Q: How does an antibody grip a helical surface where greasy methionines, leucine and phenylalanine lie among polar and charged side chains? That is the problem posed by this site on the bacterial flagellar hook-associated protein FlgK.

Target: MISSVNSTVSALQAYKTQMAVTSNNVANVNTEGFKKSKASLKEGNNGEVQVDVNRVNTPGHRYQELEDDKLVTKETSNVDLAEEFPQMMTTQHAYEANMKVLQAHDQILGTTLDILG

Starting antibody Fv: VH: DVQLQESGPSLVKPSQTLSLTCSVTGDSLTGLFWSWIRKFPGNRLEYMGFVSFTGSTNYNPSLKSRISITRDTSKNQYYLDLNSVTTEDTATYYCANLLLSYWGQGTLVTVSA VL: DIVLTQSPATLSVTPGNSVSLSCRASQSVSNYLHWYQQKSHESPRLLIKYASTLESGIPSRFSGSGSGTDFTLSINSVETEDFGMYFCQQGYTPPSTFGGGTKLEIK

This is the structural model for those sequences.
């Protein structure tokens, strides 16, 4: 039971990190030249969930704009909302499932689940 | 179980700011993103936007110049501000989680002179 | 914005019969299409997520099918408690959008 709680906590922390990365990407979809990050999840020892966060340097679209009577080249972000939103929904579902497991343990053990706050 | 409750004025005058509060009670451990949705007379639903646990937001472009969604995590409350309202903003306003699986009961806001 | 067109606008049915409600998207939303029920004076209630996955606590007489642009909500043997409004919603491309709804009423 304690081992199951630890595996669930690691998964919640990893999903929370993944959602933070995705929300940051979404927030910067219109930020010039922004490069998104990707959180990749993997299984660690004893079923623990680990997260690796890497910057994705794929260029956005380039365009020219007139600033102070001079043409300058600018670049969109490389964020694709059609990729980010579905990932965010899937991760949120996984997060809620693991929270329900912790809530069941809290009801049995009588402990507080404010460990991720 | 998570409980959501909208609160705020039921009548707002045109050109003013509509301000609503969503209070979340019960088990708050499941919600990392909070959304606002409104239902117009005639049963048309509009997703307005969300705020995340990091403070990141995403707004419906039709509302972006007028909408602000904020949070106060110490109070477990989430706020909607809609500026420069018109009678077209008369609707029932709901708060919900990101997945729209938990909804508040809704609050009718009428915009009238 | 992705437009979701629901048909029919109103569907009259005798309890015990089965019905199907249509939702058509203006462009592909993959399987990111969800179904809600809203009864008078109540908030929307999630029925089906990701086109075909039944939400916990929803009776098995509800089912969903489809992908891409054409989606169907089916109610096998309609019960009196099922009458009300039904909405589809896409969560694939922001802004998220809803269909115009189908009213299910007693015949």
């Amino acid at each position: 039971m304690i081992s199951s709680v630890n595996s669930t906590v690691s998964a919640l922390q990893a999903y929370k990190t993944q959602m933070a990365v995705t929300s940051n990407n979404v927030a910067n979809v219109n930020t010039e030249g922004f490069k998104k990050s990707k959180a990749s999840l993997k299984e660690g020892n004893n079923g623990e969930v680990q997260v690796d966060v890497n910057r994705v340097n794929t260029p956005g679209h380039r365009y020219q704009e007139l600033e102070d009577d001079k043409l300058v080249t600018k670049e969109t972000s490389n964020v694709d909302l059609a990729e980010e939103f579905p990932q965010m929904m899937t991760t949120q579902h996984a997060y809620e499932a693991n929270m329900k497991v912790l809530q069941a343990h809290d009801q049995i053990l009588g402990t507080t689940l404010d460990i991720l706050g | 179980d998570v409980q959501l409750q909208e609160s705020g004025p039921s009548l707002v005058k045109p050109s003013q700011t509509l301000s609503l509060t969503c209070s979340v009670t019960g088990d708050s451990l499941t919600g990392l993103f909070w959304s606002w949705i409104r239902k117009f007379p005639g049963n048309r639903l509009e997703y307005m936007g969300f705020v995340s646990f990091t403070g990141s937001t995403n707004y419906n472009p039709s509302l972006k110049s007028r909408i602000s969604i904020t949070r106060d995590t110490s109070k477990n409350q989430y706020y909607l501000d809609l500026n420069s309202v018109t009678t077209e903003d008369t609707a029932t306003y709901y708060c919900a989680n990101l997945l729209l699986s938990y909804w508040g009961q809704g609050t009718l806001v009428t915009v009238s002179a | 914005d992705i437009v979701l067109t629901q048909s029919p606008a109103t569907l009259s049915v005798t309890p015990g019969n089965s019905v199907s409600l249509s939702c058509r998207a203006s462009q592909s939303v993959s399987n990111y299409l969800h179904w809600y029920q809203q009864k008078s004076h109540e908030s929307p209630r999630l029925l089906i997520k990701y086109a075909s996955t039944l939400e916990s606590g929803i009776p098995s007489r509800f089912s969903g099918s489809g992908s891409g642009t054409d989606f169907t909500l089916s109610i096998n043997s309609v019960e009196t408690e099922d009458f009300g409004m039904y909405f589809c919603q896409q969560g694939y491309t922001p802004p998220s959008t809803f269909g115009g709804g189908t009213k299910l009423e007693i015949k």

A: It has to cover the greasy parts while leaving polar groups with partners or water. Every structure and binding effect here is computed, not measured. Numbering runs sequentially along each chain. Antibody residues are marked heavy or light, and unmarked ones are the target's.

Q: Heavy Leu29 touches Met99 and hydrogen-bonds to Tyr95 through its backbone, heavy Ser52 grazes Ser23, and light Tyr92 rests on Pro86. What does heavy Leu29Val/heavy Ser52Arg/light Tyr92Gln do to complex formation?

A: It is predicted to be disfavoured. No reliable pose emerges, so the cause is unclear.

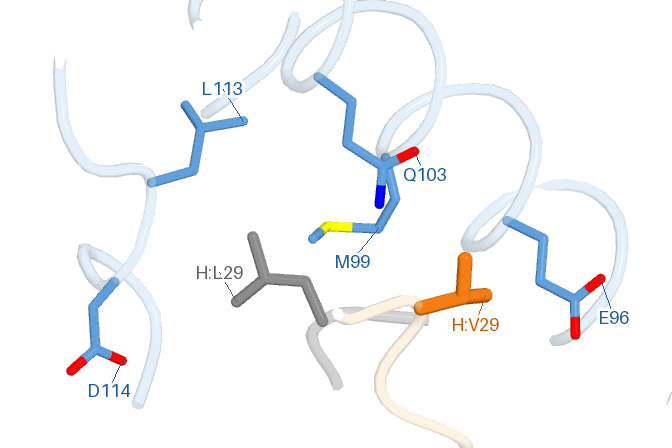
Heavy Leu29Val laid onto the starting pose near Met99 and Gln103, with the old side chain gray, the new one orange and target residues blue. Here and below, any dashes link polar atoms that lie close in one sampled model; the description keeps to bonds found in a majority of the models.

Q: Heavy Phe33 lies against Met19, Ser23 and Met88. Does heavy Phe33Tyr/heavy Ser52Arg/light Tyr92Val make the antibody stickier?

A: No, it is predicted to be far less sticky, and its placement is uncertain. Both mutants so far share heavy Arg52, but neither isolates it.

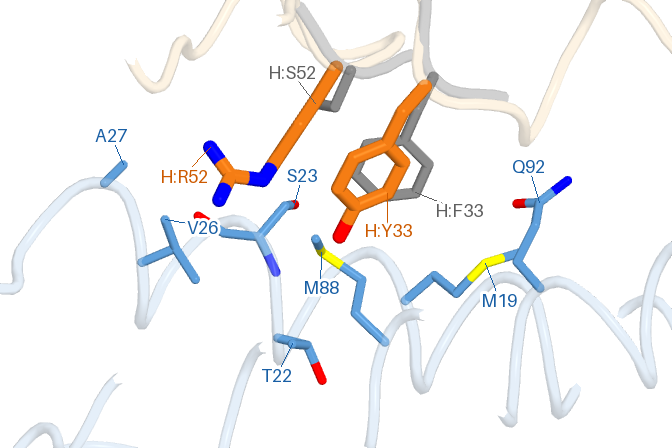
Heavy Phe33Tyr/Ser52Arg laid onto the starting pose near Met19, Ser23 and Met88.

Q: Heavy Leu32 contacts Lys16, Met19 and Tyr95, and light Pro94 contacts Leu81 and Phe85. Could heavy Leu32Tyr/light Pro94Tyr tighten the hold?

A: No, the predicted hold is far looser, with no trustworthy pose. Either ring might be too bulky.

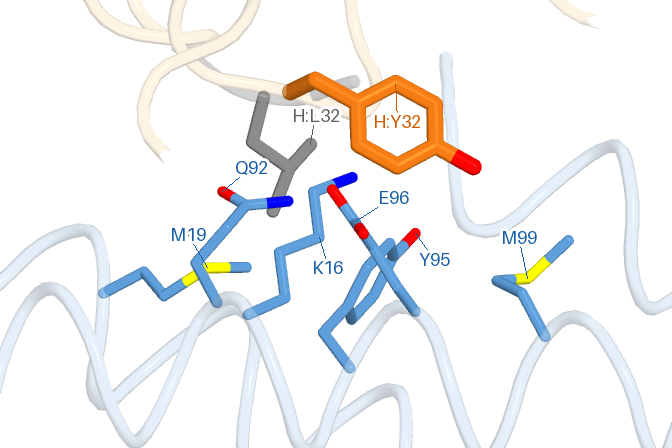
Heavy Leu32Tyr near Lys16, Met19 and Tyr95.

Q: The backbone of heavy Thr30 hydrogen-bonds to Gln92. What is the outcome of heavy Thr30Tyr/heavy Leu32Glu/light Tyr92Val?

A: Complex formation is predicted to be strongly disfavoured, and the pose is unresolved. Replacing a packed leucine with a carboxylate could be costly, though the other mutations may contribute.

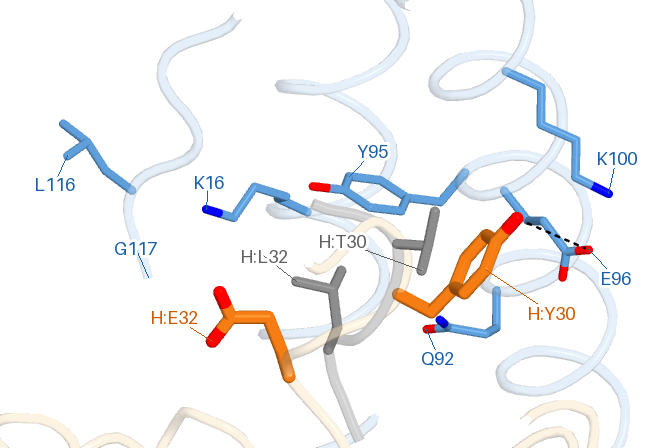
Heavy Thr30Tyr/Leu32Glu near Lys16, Gln92 and Tyr95.

Q: Does heavy Ser52Leu alone, at that faint contact with Ser23, make it stickier?

A: No, far less sticky in the prediction, with no dependable pose. A residue that hardly touches the target may still have little room to grow.

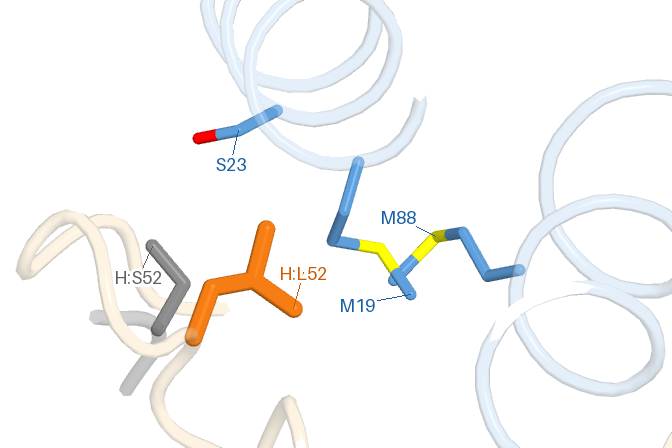
Heavy Ser52Leu near Met19, Ser23 and Met88.

Q: Could light Pro94Leu, beside Leu81 and Phe85, give a tighter hold?

A: Yes, a much tighter predicted hold, making this the current lead. Leucine keeps both neighbours and reaches Val26, probably filling out a hydrophobic patch. Light Thr93 gains Ala82, while heavy Phe50 leaves Phe85 and light Tyr92 leaves Pro86.

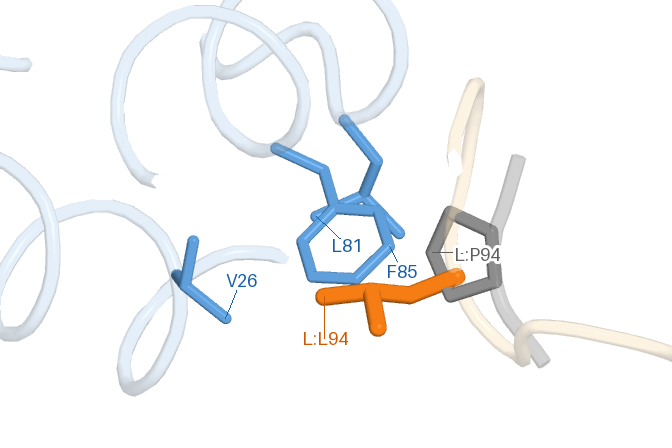
Light Pro94Leu near Val26, Leu81 and Phe85.

Q: In this lead, heavy Thr30 also touches Met99, and light Thr93 sits on Ala82. How does heavy Thr30Tyr/heavy Ser52Thr/light Thr93Trp affect complex formation?

A: It is predicted to be strongly disfavoured. All three side chains grow, but without a credible pose, crowding is only a guess.

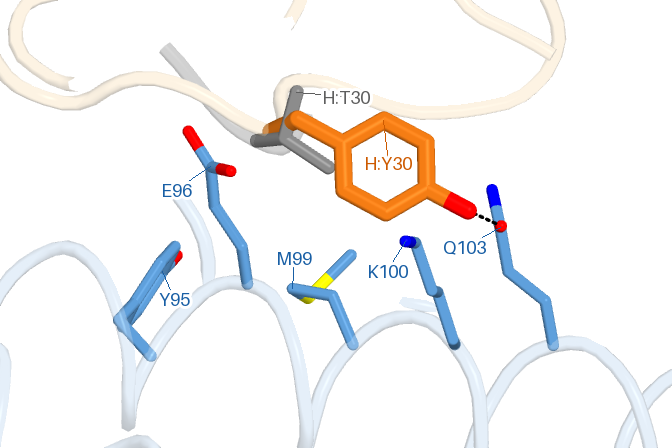
Heavy Thr30Tyr near Tyr95, Glu96 and Met99.

Q: Heavy Leu98 nestles against Met88, Met89 and Gln92. Does heavy Leu98Phe make it stickier?

A: No, it is predicted to be less sticky. The ring keeps those neighbours and adds Phe85, so the contacts don't explain the loss.

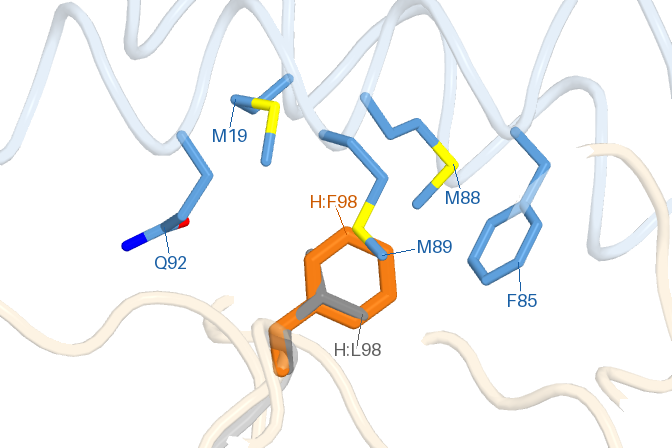
Heavy Leu98Phe near Phe85, Met88, Met89 and Gln92.

Q: Heavy Gly31 has no steady contact, and light Gly91 skims Phe85, Pro86 and Met89. Could heavy Gly31Ser/light Gly91Val tighten the hold?

A: Yes, the modelled hold is tighter, and this becomes the current lead. The valine settles against Phe85 and Met89, the serine brushes Gln92, and heavy Leu29 loses Met99. Filling a greasy gap is a plausible reason, though neither mutation is tested alone.

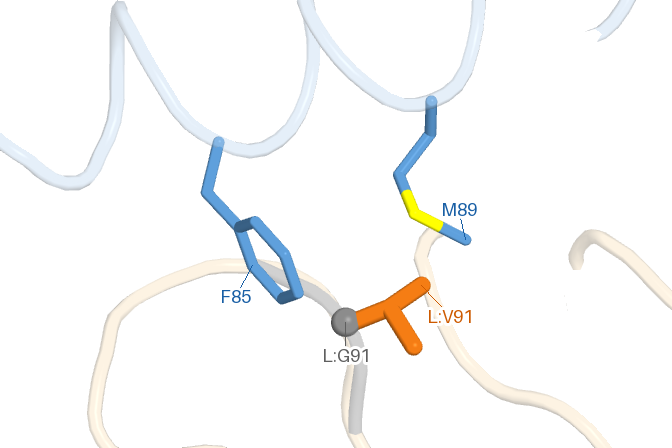
Light Gly91Val near Phe85 and Met89.

Q: Heavy Leu99 touches Met89, Gln92 and His93. What does heavy Leu99Lys do to complex formation?

A: It is predicted to be disfavoured. Lysine forms a salt bridge with Glu96 but gives up Met89, and heavy Leu98 loses Gln92. Even with a new hydrogen bond from light Thr93 to the Ala82 backbone, the charge pair apparently cannot repay the lost packing.

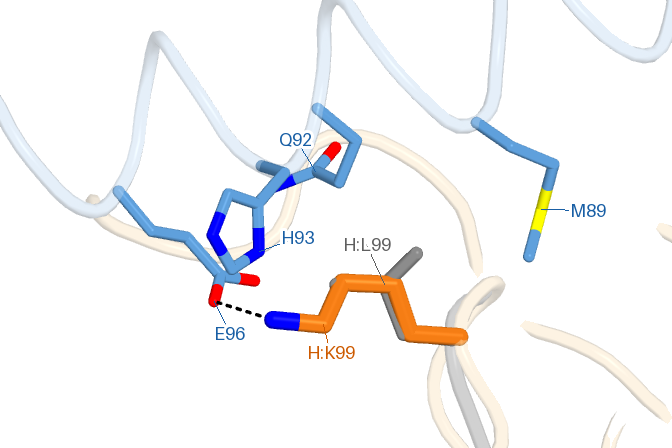
Heavy Leu99Lys near Met89, His93 and Glu96.

Q: Does heavy Phe33Ser, removing the ring from Met19, Ser23 and Met88, make it stickier?

A: No, about equally sticky by prediction. Serine hydrogen-bonds to Gln92, heavy Ser52 gains Met19, and heavy Phe53 gains Tyr15 and Thr91. These may offset the missing ring and the contacts shed by heavy Thr30 and Leu32. The lead stays.

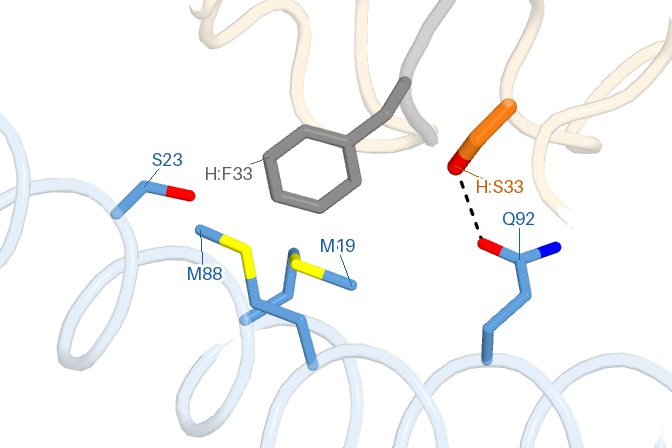
Heavy Phe33Ser near Met19, Ser23, Met88 and Gln92.

Q: Light Tyr92 now rests on Ala82, and heavy Leu98 keeps its neighbours. Could heavy Leu98Phe/light Tyr92Phe tighten the hold?

A: No, the computed hold stays similar, so neither is kept. Heavy Phe98 again adds Phe85, and light Phe92 stays on Ala82.

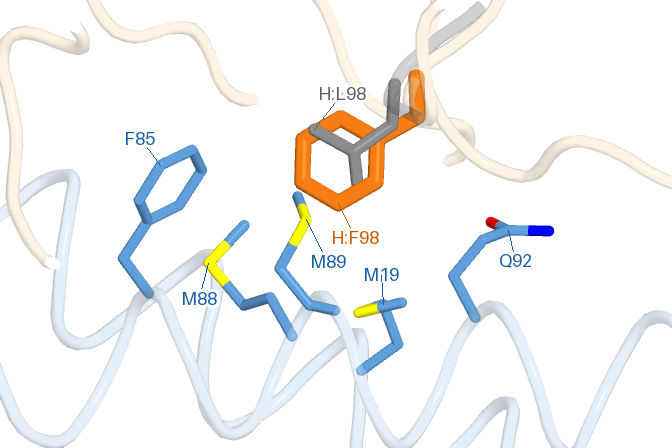
Heavy Leu98Phe near Phe85, Met88 and Met89.

Q: Heavy Thr30 still meets Gln92 and Met99, and heavy Ser52 grazes Ser23. What is the outcome of heavy Thr30Arg/Ser52Leu?

A: Complex formation is predicted to be strongly disfavoured. Arginine adds Glu96 and a hydrogen bond to Gln103, but lies against the like-charged Lys100. Leucine meets Met19 and Ser23, while heavy Phe33 and Ser56 lose Ser23 and heavy Thr54 loses Ala20. Given its earlier showing alone, the leucine may be prying its neighbours away.

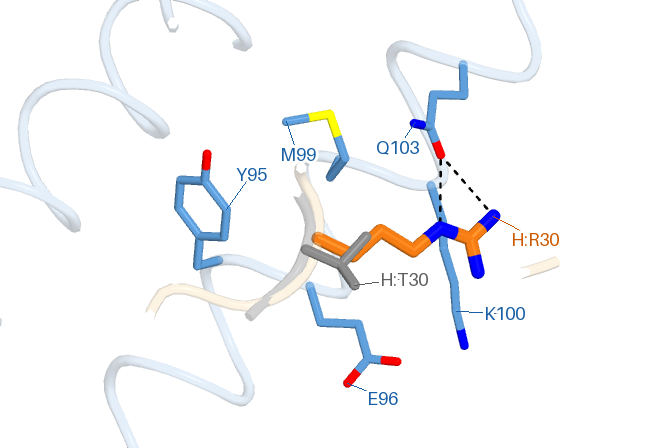
Heavy Thr30Arg near Glu96, Met99, Lys100 and Gln103.

Q: Does light Tyr92Phe by itself, next to Ala82, make it stickier?

A: No, predicted stickiness is about equal, and the lead is unchanged. The ring still touches Ala82, suggesting that the hydroxyl contributes little.

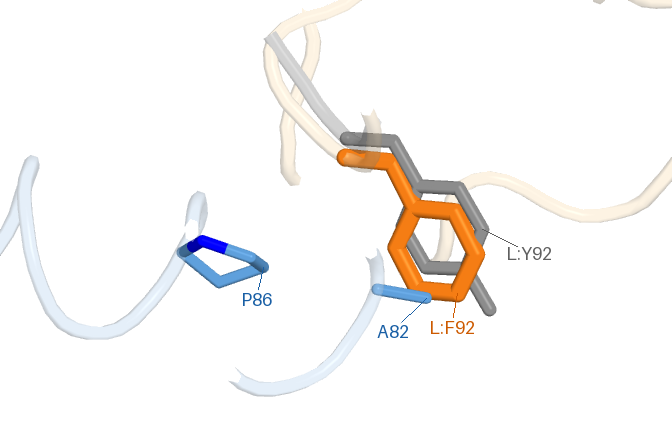
Light Tyr92Phe near Ala82 and Pro86.

Q: Heavy Asn58 contacts Val26, and light Ser96 contacts Phe85. Could heavy Asn58Tyr/light Tyr92Phe/light Ser96Thr tighten the hold?

A: Yes, a tighter hold is predicted, and this is now the current lead. Each keeps its partner, and light Thr93 gains a hydrogen bond to the Ala82 backbone. Since light Tyr92Phe alone is neutral, the tyrosine ring or threonine methyl may be covering nonpolar surface better.

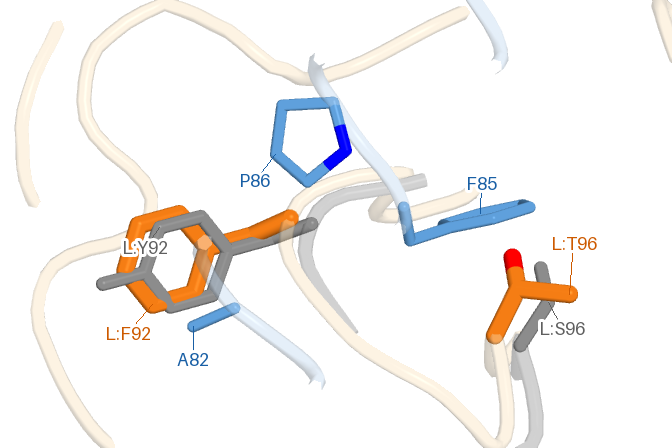
Light Tyr92Phe/Ser96Thr near Ala82, Phe85 and Pro86.

Q: Here heavy Thr30 bonds to Gln92, and heavy Leu98 touches Met88 and Gln92. How does heavy Thr30Ser/Leu98Phe affect complex formation?

A: It is predicted to be essentially unaffected, so the lead stands. Serine keeps the backbone bond, heavy Leu32 gains one to Gln92, and the ring adds Met19, Phe85 and Met89. Touching more residues need not mean fitting better.

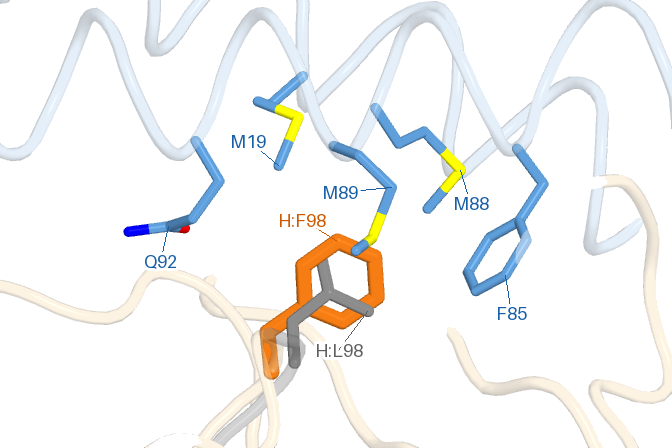
Heavy Leu98Phe near Met19, Phe85, Met88 and Met89.

Q: Heavy Ser31 brushes Gln92, heavy Ser52 grazes Ser23, and light Thr93 bonds to Ala82. Does heavy Ser31Asp/heavy Ser52Val/light Thr93Val make it stickier?

A: No, less sticky in the model. Aspartate sits near the like-charged Glu96. Light Val93 reaches Leu81 but loses the hydrogen bond. Heavy Val52 presses on Ser23, while heavy Phe33 and Ser56 lose that residue and heavy Phe53 loses Ala20. Any of these could be responsible.

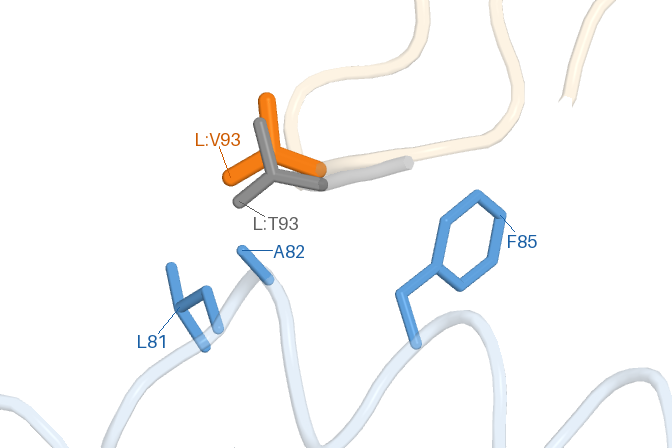
Light Thr93Val near Leu81, Ala82 and Phe85.

Q: Which design is best overall?

A: The one carrying heavy Gly31Ser/Asn58Tyr and light Gly91Val/Tyr92Phe/Pro94Leu/Ser96Thr. It is predicted to bind far better than the start, with a confidently modelled interface.

Final sequence: VH: DVQLQESGPSLVKPSQTLSLTCSVTGDSLTSLFWSWIRKFPGNRLEYMGFVSFTGSTYYNPSLKSRISITRDTSKNQYYLDLNSVTTEDTATYYCANLLLSYWGQGTLVTVSA VL: DIVLTQSPATLSVTPGNSVSLSCRASQSVSNYLHWYQQKSHESPRLLIKYASTLESGIPSRFSGSGSGTDFTLSINSVETEDFGMYFCQQVFTLPTTFGGGTKLEIK

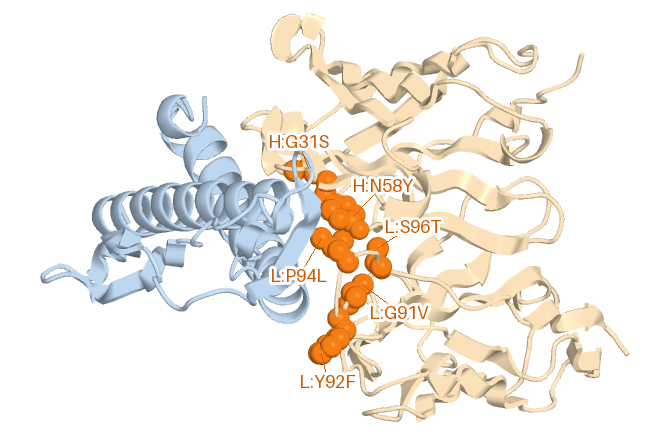
The final complex, with the target pale blue, the antibody pale orange and the changed side chains as orange spheres.

Q: What does this target want from a binder?

A: The predictions favour nonpolar cover over Val26, Leu81, Phe85 and Met89. The clearest case is leucine at light 94. Valine at light 91, threonine at light 96 and tyrosine at heavy 58 also suit this patch, though each arrives with other mutations.

They favour keeping heavy Leu98 and Leu99 against Met88, Met89, Gln92 and His93, with heavy Leu32 and Phe53 over Lys16 and Met19. Hydrogen bonds join heavy Asp27 to Gln103, the heavy Thr30 backbone to Gln92, light Tyr50 to His93 and light Thr93 to the Ala82 backbone. Heavy 33 accepts phenylalanine or serine, and light 92 either tyrosine or phenylalanine.

Above all, they favour a small residue at heavy 52, since every mutant that enlarges its serine is predicted to bind worse. Phenylalanine at heavy 98 brings no gain, a salt bridge is a poor trade for heavy Leu99, and like charges beside Glu96 or Lys100 appear only in mutants predicted to be weaker.